What shaped a nanobody's predicted interface with a ribonuclease P protein

Target, the ribonuclease P protein component from Bacteroidota: MERPLSAVPDQQFPKRERLTSKKKIEELFKKGSSVYLYPFRLQYLPGPPADDARPEVLFSVSKRYFKRAVDRNLIRRRLREAYRTSRAELLGGVPPAKLPACVAFVYTAKEPLAFDLLKKKLILVWQRMLLQEEPPKSSSK

Starting nanobody (VHH): EVQLVESGGGLVQAGGSLRLSCVASGITLRNSLNAWYRQPPGNERDWVATIDRRKTYYADSVKGRFTVSRDNAKNTLYLQMNSLEPEDTATYYCWDLKNLIWGQGTLVTVSS

In silico complex, binder last:
Amino acid sequence: MERPLSAVPDQQFPKRERLTSKKKIEELFKKGSSVYLYPFRLQYLPGPPADDARPEVLFSVSKRYFKRAVDRNLIRRRLREAYRTSRAELLGGVPPAKLPACVAFVYTAKEPLAFDLLKKKLILVWQRMLLQEEPPKSSSK
Amino acid sequence: EVQLVESGGGLVQAGGSLRLSCVASGITLRNSLNAWYRQPPGNERDWVATIDRRKTYYADSVKGRFTVSRDNAKNTLYLQMNSLEPEDTATYYCWDLKNLIWGQGTLVTVSS
Repeated sequence: MERPLSAVPDQQFPKRERLTSKKKIEELFKKGSSVYLYPFRLQYLPGPPADDARPEVLFSVSKRYFKRAVDRNLIRRRLREAYRTSRAELLGGVPPAKLPACVAFVYTAKEPLAFDLLKKKLILVWQRMLLQEEPPKSSSK
Repeated sequence: EVQLVESGGGLVQAGGSLRLSCVASGITLRNSLNAWYRQPPGNERDWVATIDRRKTYYADSVKGRFTVSRDNAKNTLYLQMNSLEPEDTATYYCWDLKNLIWGQGTLVTVSS
């Protein structure tokens, strides 16, 4: 007898989904594509994700607007929870070929926002990212 | 009311063809990403095909046999299924990214 995995792994944000590589983060912010919907800017690199798994994700909160580490950590935890609890909706009907390899959710508000609003906006900006057409190539100016 | 309604399922012999339809009400499919999924009896829901504007994507198991298309004027998503095999037996669901909704499903049974 093995206890079934009925102590279902909570819907934590597993290591596999955490974007931690300094090289990837630099590439993401230097070369990645961007989409904006207040309070988020998503910075992303094209996919598919490396293992046919979920995208690697990072949540960024500015020291400029939130001086105390405890405040930034609270906001990051709420953003992670908003993503984690929406993950089935965000990924459920999307083939791996359409998913980004990695994404940074950059929090651009100067104040904490209510969780329900964060979750709603997170879903909307994610959808905007997935539906964004590639812009026409233009000169680098 | 907002919904997706699949139709066109049924019983077909191996080697046969079916065309599934998914009609959207209360929402517009234009400029969204739409997909077909299927759930074989006793199994998890599997991705089948996706259409995003003019680009189409297919699971390896259905490439060359299935074609997804969308008629924006009729607000309808289609799945043309050819050369059906018993392994294609499943309930087929359509999905819309923009509104995050699923249809109710239509059963396809492929007999040998």

The site centred on the target's G92–P95 loop and the helices carrying its E89, A97, K98, Q127, L130 and L131. The nanobody met the loop with Y37, W47, T50 and W95, and the helices with residues from all three CDRs. Numbering is sequential along each chain, not an antibody scheme, and residues belong to the nanobody unless marked as the target's.

Every structure and binding outcome here was computed, and none was measured. Each variant was built on and compared with the working design, the best one up to that point.

1. S32N/R53L/Y57N edited CDR1 and CDR2. S32 had grazed target L131, R53 had hydrogen-bonded to that residue's backbone and formed a salt bridge with target E133, and Y57 had rested on target A97 and K98. The modelled interface deteriorated sharply, leaving no reliable pose. Losing an aromatic ring and a charge pair together may have contributed, but the edits could not be separated.

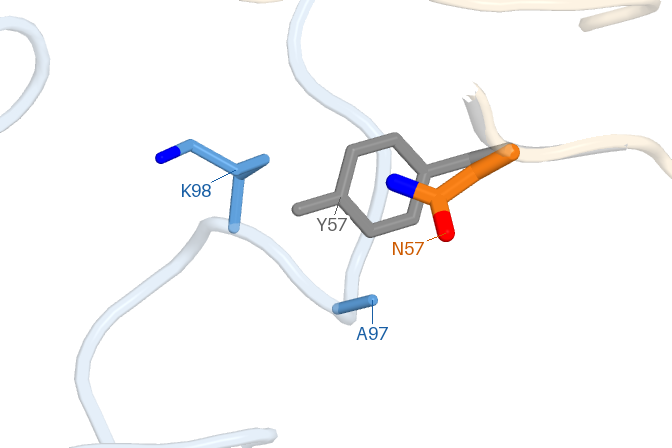
Y57N beside target A97 and K98, with the old side chain gray, the new one orange and target residues blue. These views use one predicted model apiece and draw its polar contacts as dashes; only those that persist from model to model count as bonds in the text.

2. S32G removed the small CDR1 side chain that brushed target L131. It was predicted to weaken binding, and the nanobody could not be placed with confidence. So light a contact hardly explained this; glycine may instead have made the loop too flexible.

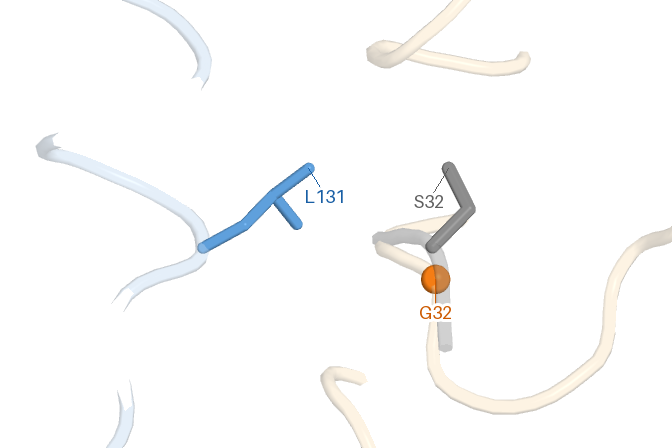
S32G with target L131.

3. R53L/W95Q/L97V changed the partner of target E133 and two CDR3 residues. W95 had lain against target G93, while L97 had contacted target Q127, L130 and L131. The variant ranked far worse and had no dependable binding mode. Both CDR3 edits reduced nonpolar surface, a plausible cost, though neither was isolated.

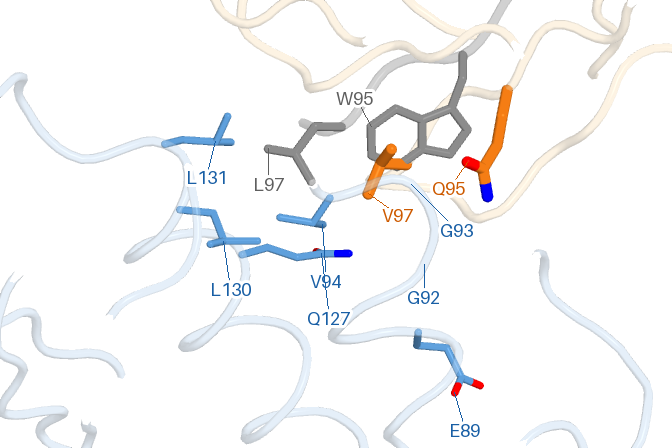
L97V and W95Q with target G92, G93, Q127, L130 and L131.

4. D52A/R53G/L97F removed the CDR2 salt bridges to target K98 and E133, and enlarged the leucine on target L130 and L131. This was expected to be a weaker binder. No trustworthy pose emerged, so the effect of the lost charges could not be told apart from that of the new ring.

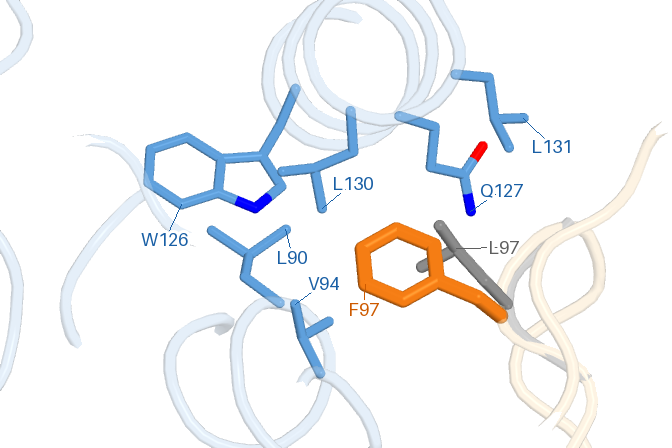
L97F with target L90, V94, L130 and L131.

5. R30S/A35S/K55R involved two CDR1 positions and one in CDR2. R30 and K55 had made no lasting target contact, and A35 had only skimmed target G93. The modelled interface improved, and this became the working design. S35 hydrogen-bonded to the target G93 backbone, R55 grazed target E134, and S30 stayed free, while R53 lost its bond to target L131. A small hydroxyl suits exposed backbone, making S35 a plausible but unproven contributor.

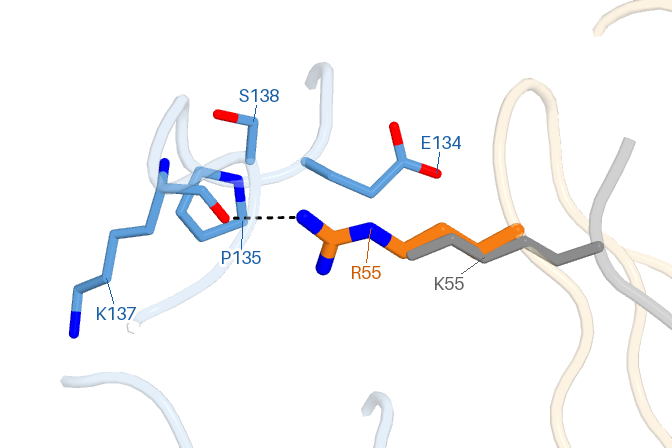
K55R with target E134, P135, K137 and S138.

6. L100A trimmed the CDR3 leucine lying against target E89. The edit was predicted to be strongly deleterious, with no convincing pose left. Glutamate has a nonpolar stem that leucine can cover, and alanine was probably too short to do so.

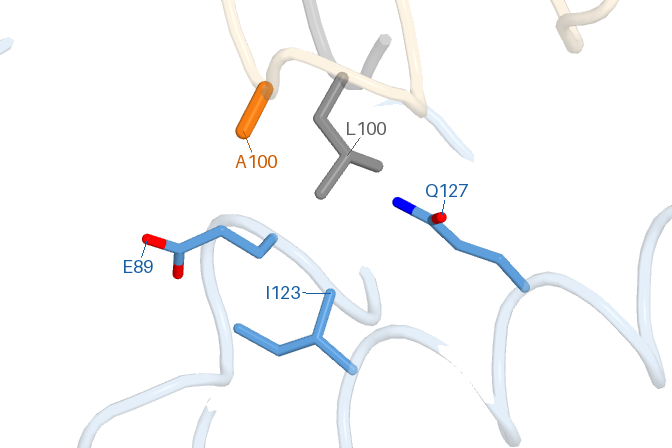
L100A with target E89, I123 and Q127.

7. R53K/Y57F/L100Y edited the residues touching target E133, K98 and E89, respectively. It ranked much worse, and its placement was uncertain. The first two edits were conservative, so a poor fit of the bulky tyrosine was one possibility, but nothing singled it out.

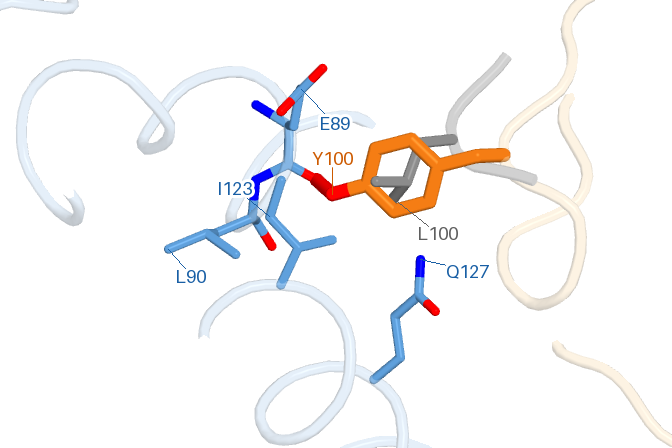
L100Y with target E89, L90, I123 and Q127.

8. L97F alone enlarged the CDR3 residue that sat on target L130 and L131 and bonded through its backbone to target Q127. It was predicted to strengthen binding and was carried forward. The pose shifted, and F97 kept those contacts while also packing against target L90, V94 and Q127. L33 reached target V94, and W95 traded packing on target G93 for a hydrogen bond to the target G92 backbone. The ring apparently filled this hydrophobic patch more completely, suggesting that variant 4 had suffered from its other edits or its earlier background.

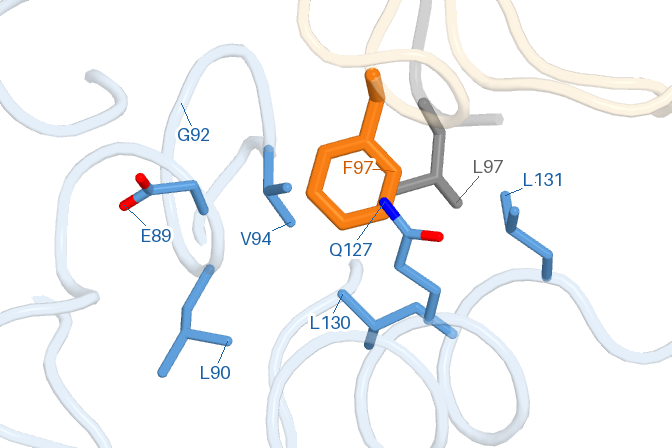
L97F with target L90, V94, Q127, L130 and L131.

9. N31L/S35T/W95Q altered a light CDR1 contact with target L131 and two residues hydrogen-bonded to the target loop, S35 at G93 and W95 at G92. The variant was expected to be a much weaker binder. L31 still grazed target L131, and T35 kept the bond and added packing, but Q95 only brushed the two glycines. The missing indole was the likeliest cause, since it offers both a flat face and a hydrogen-bond donor to bare backbone.

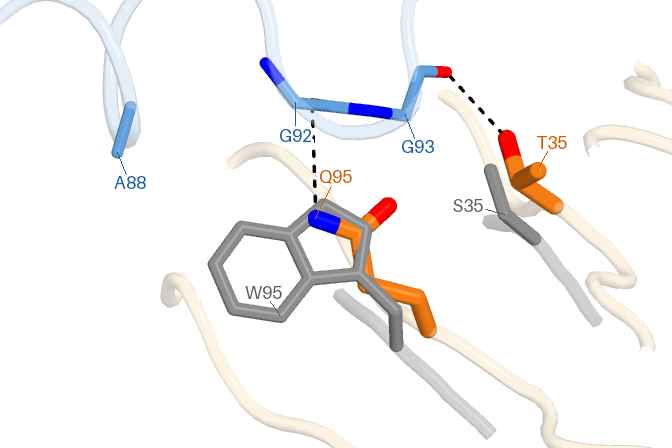
W95Q and S35T with target A88, G92 and G93.

10. N34T/R53G/Y57W spanned CDR1 and CDR2. N34 had no steady partner, R53 paired with target E133, and Y57 covered target P95, A97 and K98. The combination ranked better and became the working design. W57 lay on target P95 and K98, while T34 and G53 made no stable contact. A broader ring may have suited the proline and the lysine's stem, although the gain could not be assigned to it. The R53 salt bridge was evidently dispensable here, casting more suspicion on D52A in variant 4.

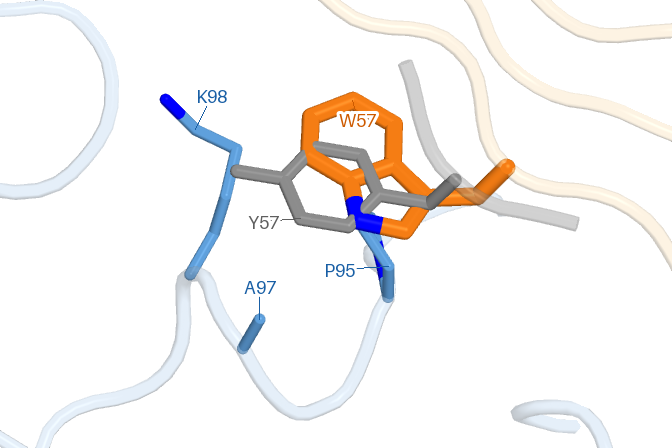
Y57W with target P95, A97 and K98.

11. N31D/L33I/F97D changed a residue near target L131, the leucine on target V94 and K98, and the ring in the hydrophobic patch. The modelled interface deteriorated badly. The nanobody adopted a different pose, with D31 near target Q11, I33 on target R84, and D97 forming a salt bridge with target R87 and a backbone bond to target R54. Burying a carboxylate among leucines is costly, which probably disfavoured the original site.

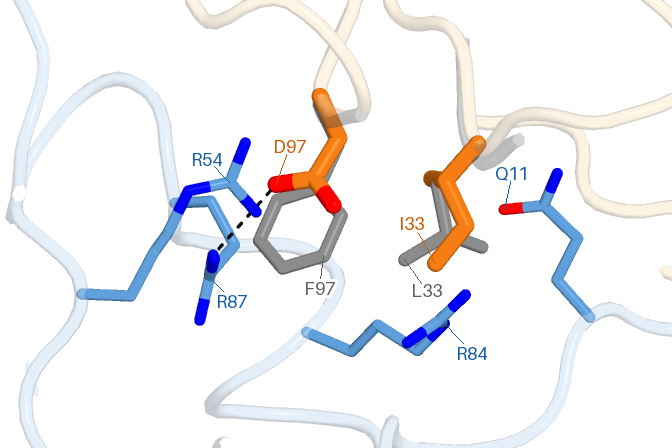
F97D and L33I with target Q11, R54, R84 and R87.

12. N31Y/R54N/K98S touched all three CDRs. N31 had skimmed target L131, R54 had no regular contact, and the nanobody's K98 had lain on target L131 with its backbone bonded to target Q127. Binding was predicted to weaken greatly, and no pose was credible. Serine may have lacked the reach of lysine's aliphatic stem, though the other edits could also have been responsible.

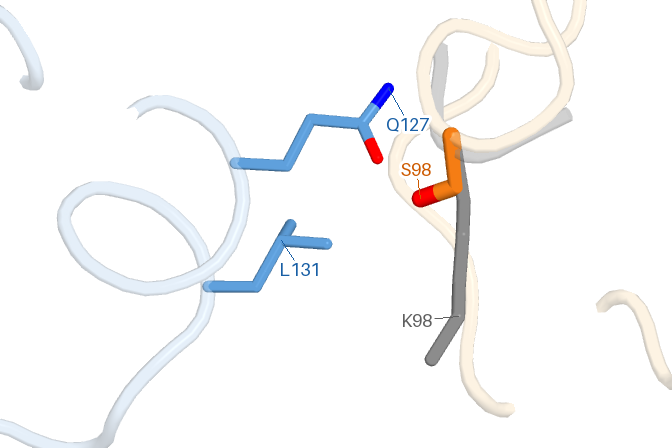
Nanobody K98S with target Q127 and L131.

13. T28S/A59W changed a CDR1 and a CDR2 residue, neither in steady contact with the target. The pair was predicted to be beneficial and joined the working design. S28 remained unengaged, while W59 packed against R3 and P4 in the target's N-terminal tail. Tryptophan can stack on both arginine and proline, so this added surface was the likelier source of the gain.

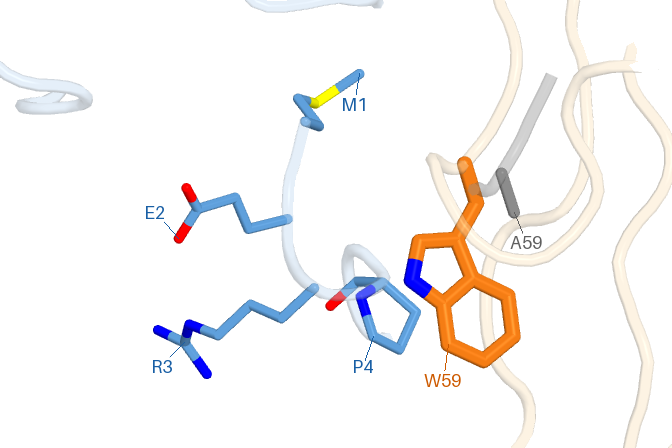
A59W with target M1, E2, R3 and P4.

14. S32E/T50R placed charges at the serine beside target L131 and at CDR2's T50, which had bonded to the target G93 backbone and packed on target P95. The variant ranked far worse, with no settled pose. Arginine may have crowded the loop or been repelled by target K98, and glutamate may have suited the leucine poorly.

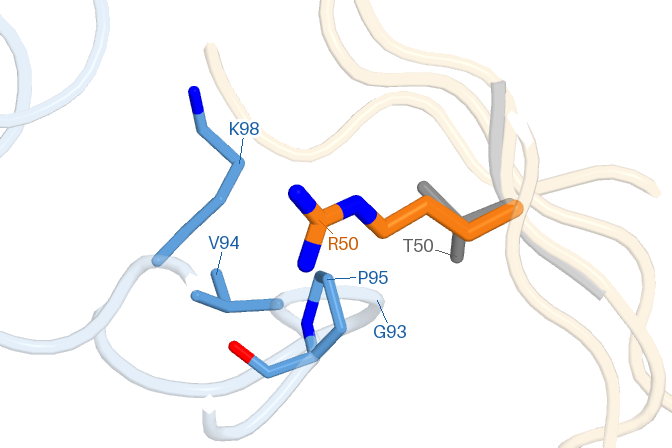
T50R with target G93, V94, P95 and K98.

15. F97L restored the original leucine in place of the ring contacting target L90, V94, Q127, L130 and L131. The reversion was predicted to be highly deleterious and gave no reliable pose. This supported variant 8 and, since leucine had served earlier, suggested that the edited interface had come to depend on the ring.

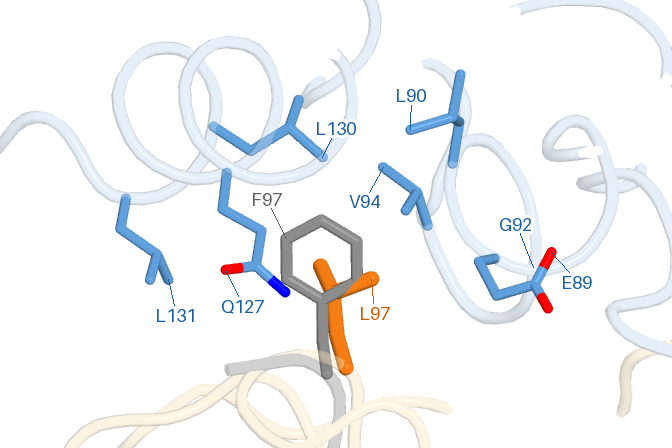
F97L with target L90, V94, Q127, L130 and L131.

16. F97E put an acid at that same position, facing the target's hydrophobic patch. A far weaker binder was expected. The nanobody docked differently, with E97 forming salt bridges to target R54 and R87 but sitting near the like charge of target E17. As in variant 11, the new charge pairs apparently could not replace the lost nonpolar packing.

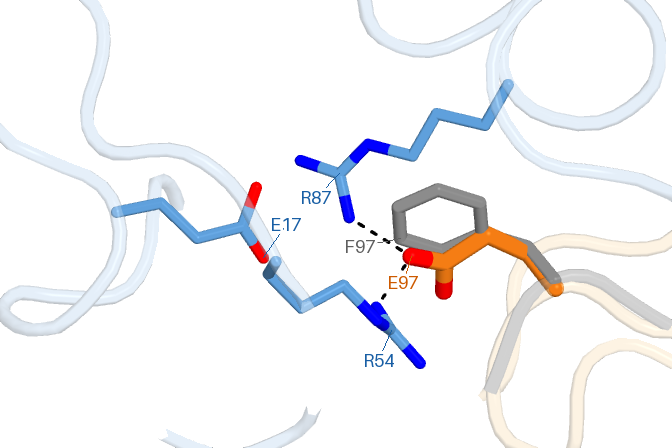
F97E with target E17, R54 and R87.

17. S32Y/L33E/K98L edited three residues touching target L131, with L33 also on target V94 and K98, and the nanobody's K98 backbone bonded to target Q127. The modelled interface deteriorated severely, and no position could be assigned confidently. An acid against valine and leucine was a plausible liability, though it was not tested alone.

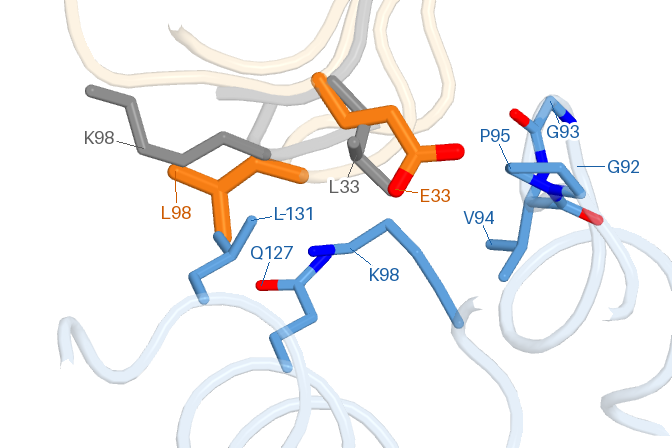
L33E and K98L with target V94, P95, K98, Q127 and L131.

The best design overall was variant 13, carrying T28S/R30S/N34T/A35S/R53G/K55R/Y57W/A59W/L97F. It ranked far better than the start and had a confidently predicted interface.

Final sequence: EVQLVESGGGLVQAGGSLRLSCVASGISLSNSLTSWYRQPPGNERDWVATIDGRRTWYWDSVKGRFTVSRDNAKNTLYLQMNSLEPEDTATYYCWDFKNLIWGQGTLVTVSS

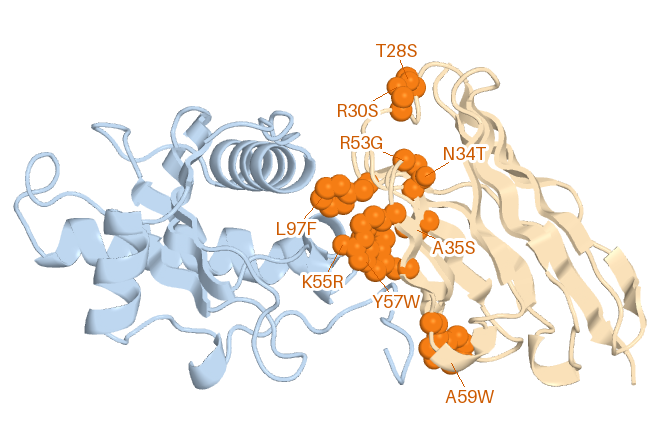
The final complex, with the target pale blue, the nanobody pale orange and side chains that differ from the start as orange spheres.

The predictions favoured a hydrophobic core, best supported by single edits at two positions: an aromatic F97 against target L90, V94, L130 and L131, and a leucine at 100 over target E89. L33 and the stem of the nanobody's K98 added packing on target L131, while the backbone at 97 and 98 bonded to target Q127.

Evidence elsewhere came mostly from combined edits. At the target's G92 and G93, the models favoured neutral hydrogen-bond donors: S35, Y37, T50 and W95. They also favoured broad rings, with W57 on target P95 and K98, and W59 on target R3 and P4. D52 kept its salt bridge to target K98, whereas the one to target E133 was expendable. Framework residues E44, R45, D60 and W102 also met the target's tail, but were never varied.

The predictions argued against acids or smaller side chains at 97, alanine at 100 and glycine at 32. More tentatively, they discouraged replacing W95, removing D52, or putting charges at 33 and 50, where the target offered mainly nonpolar surface and bare backbone.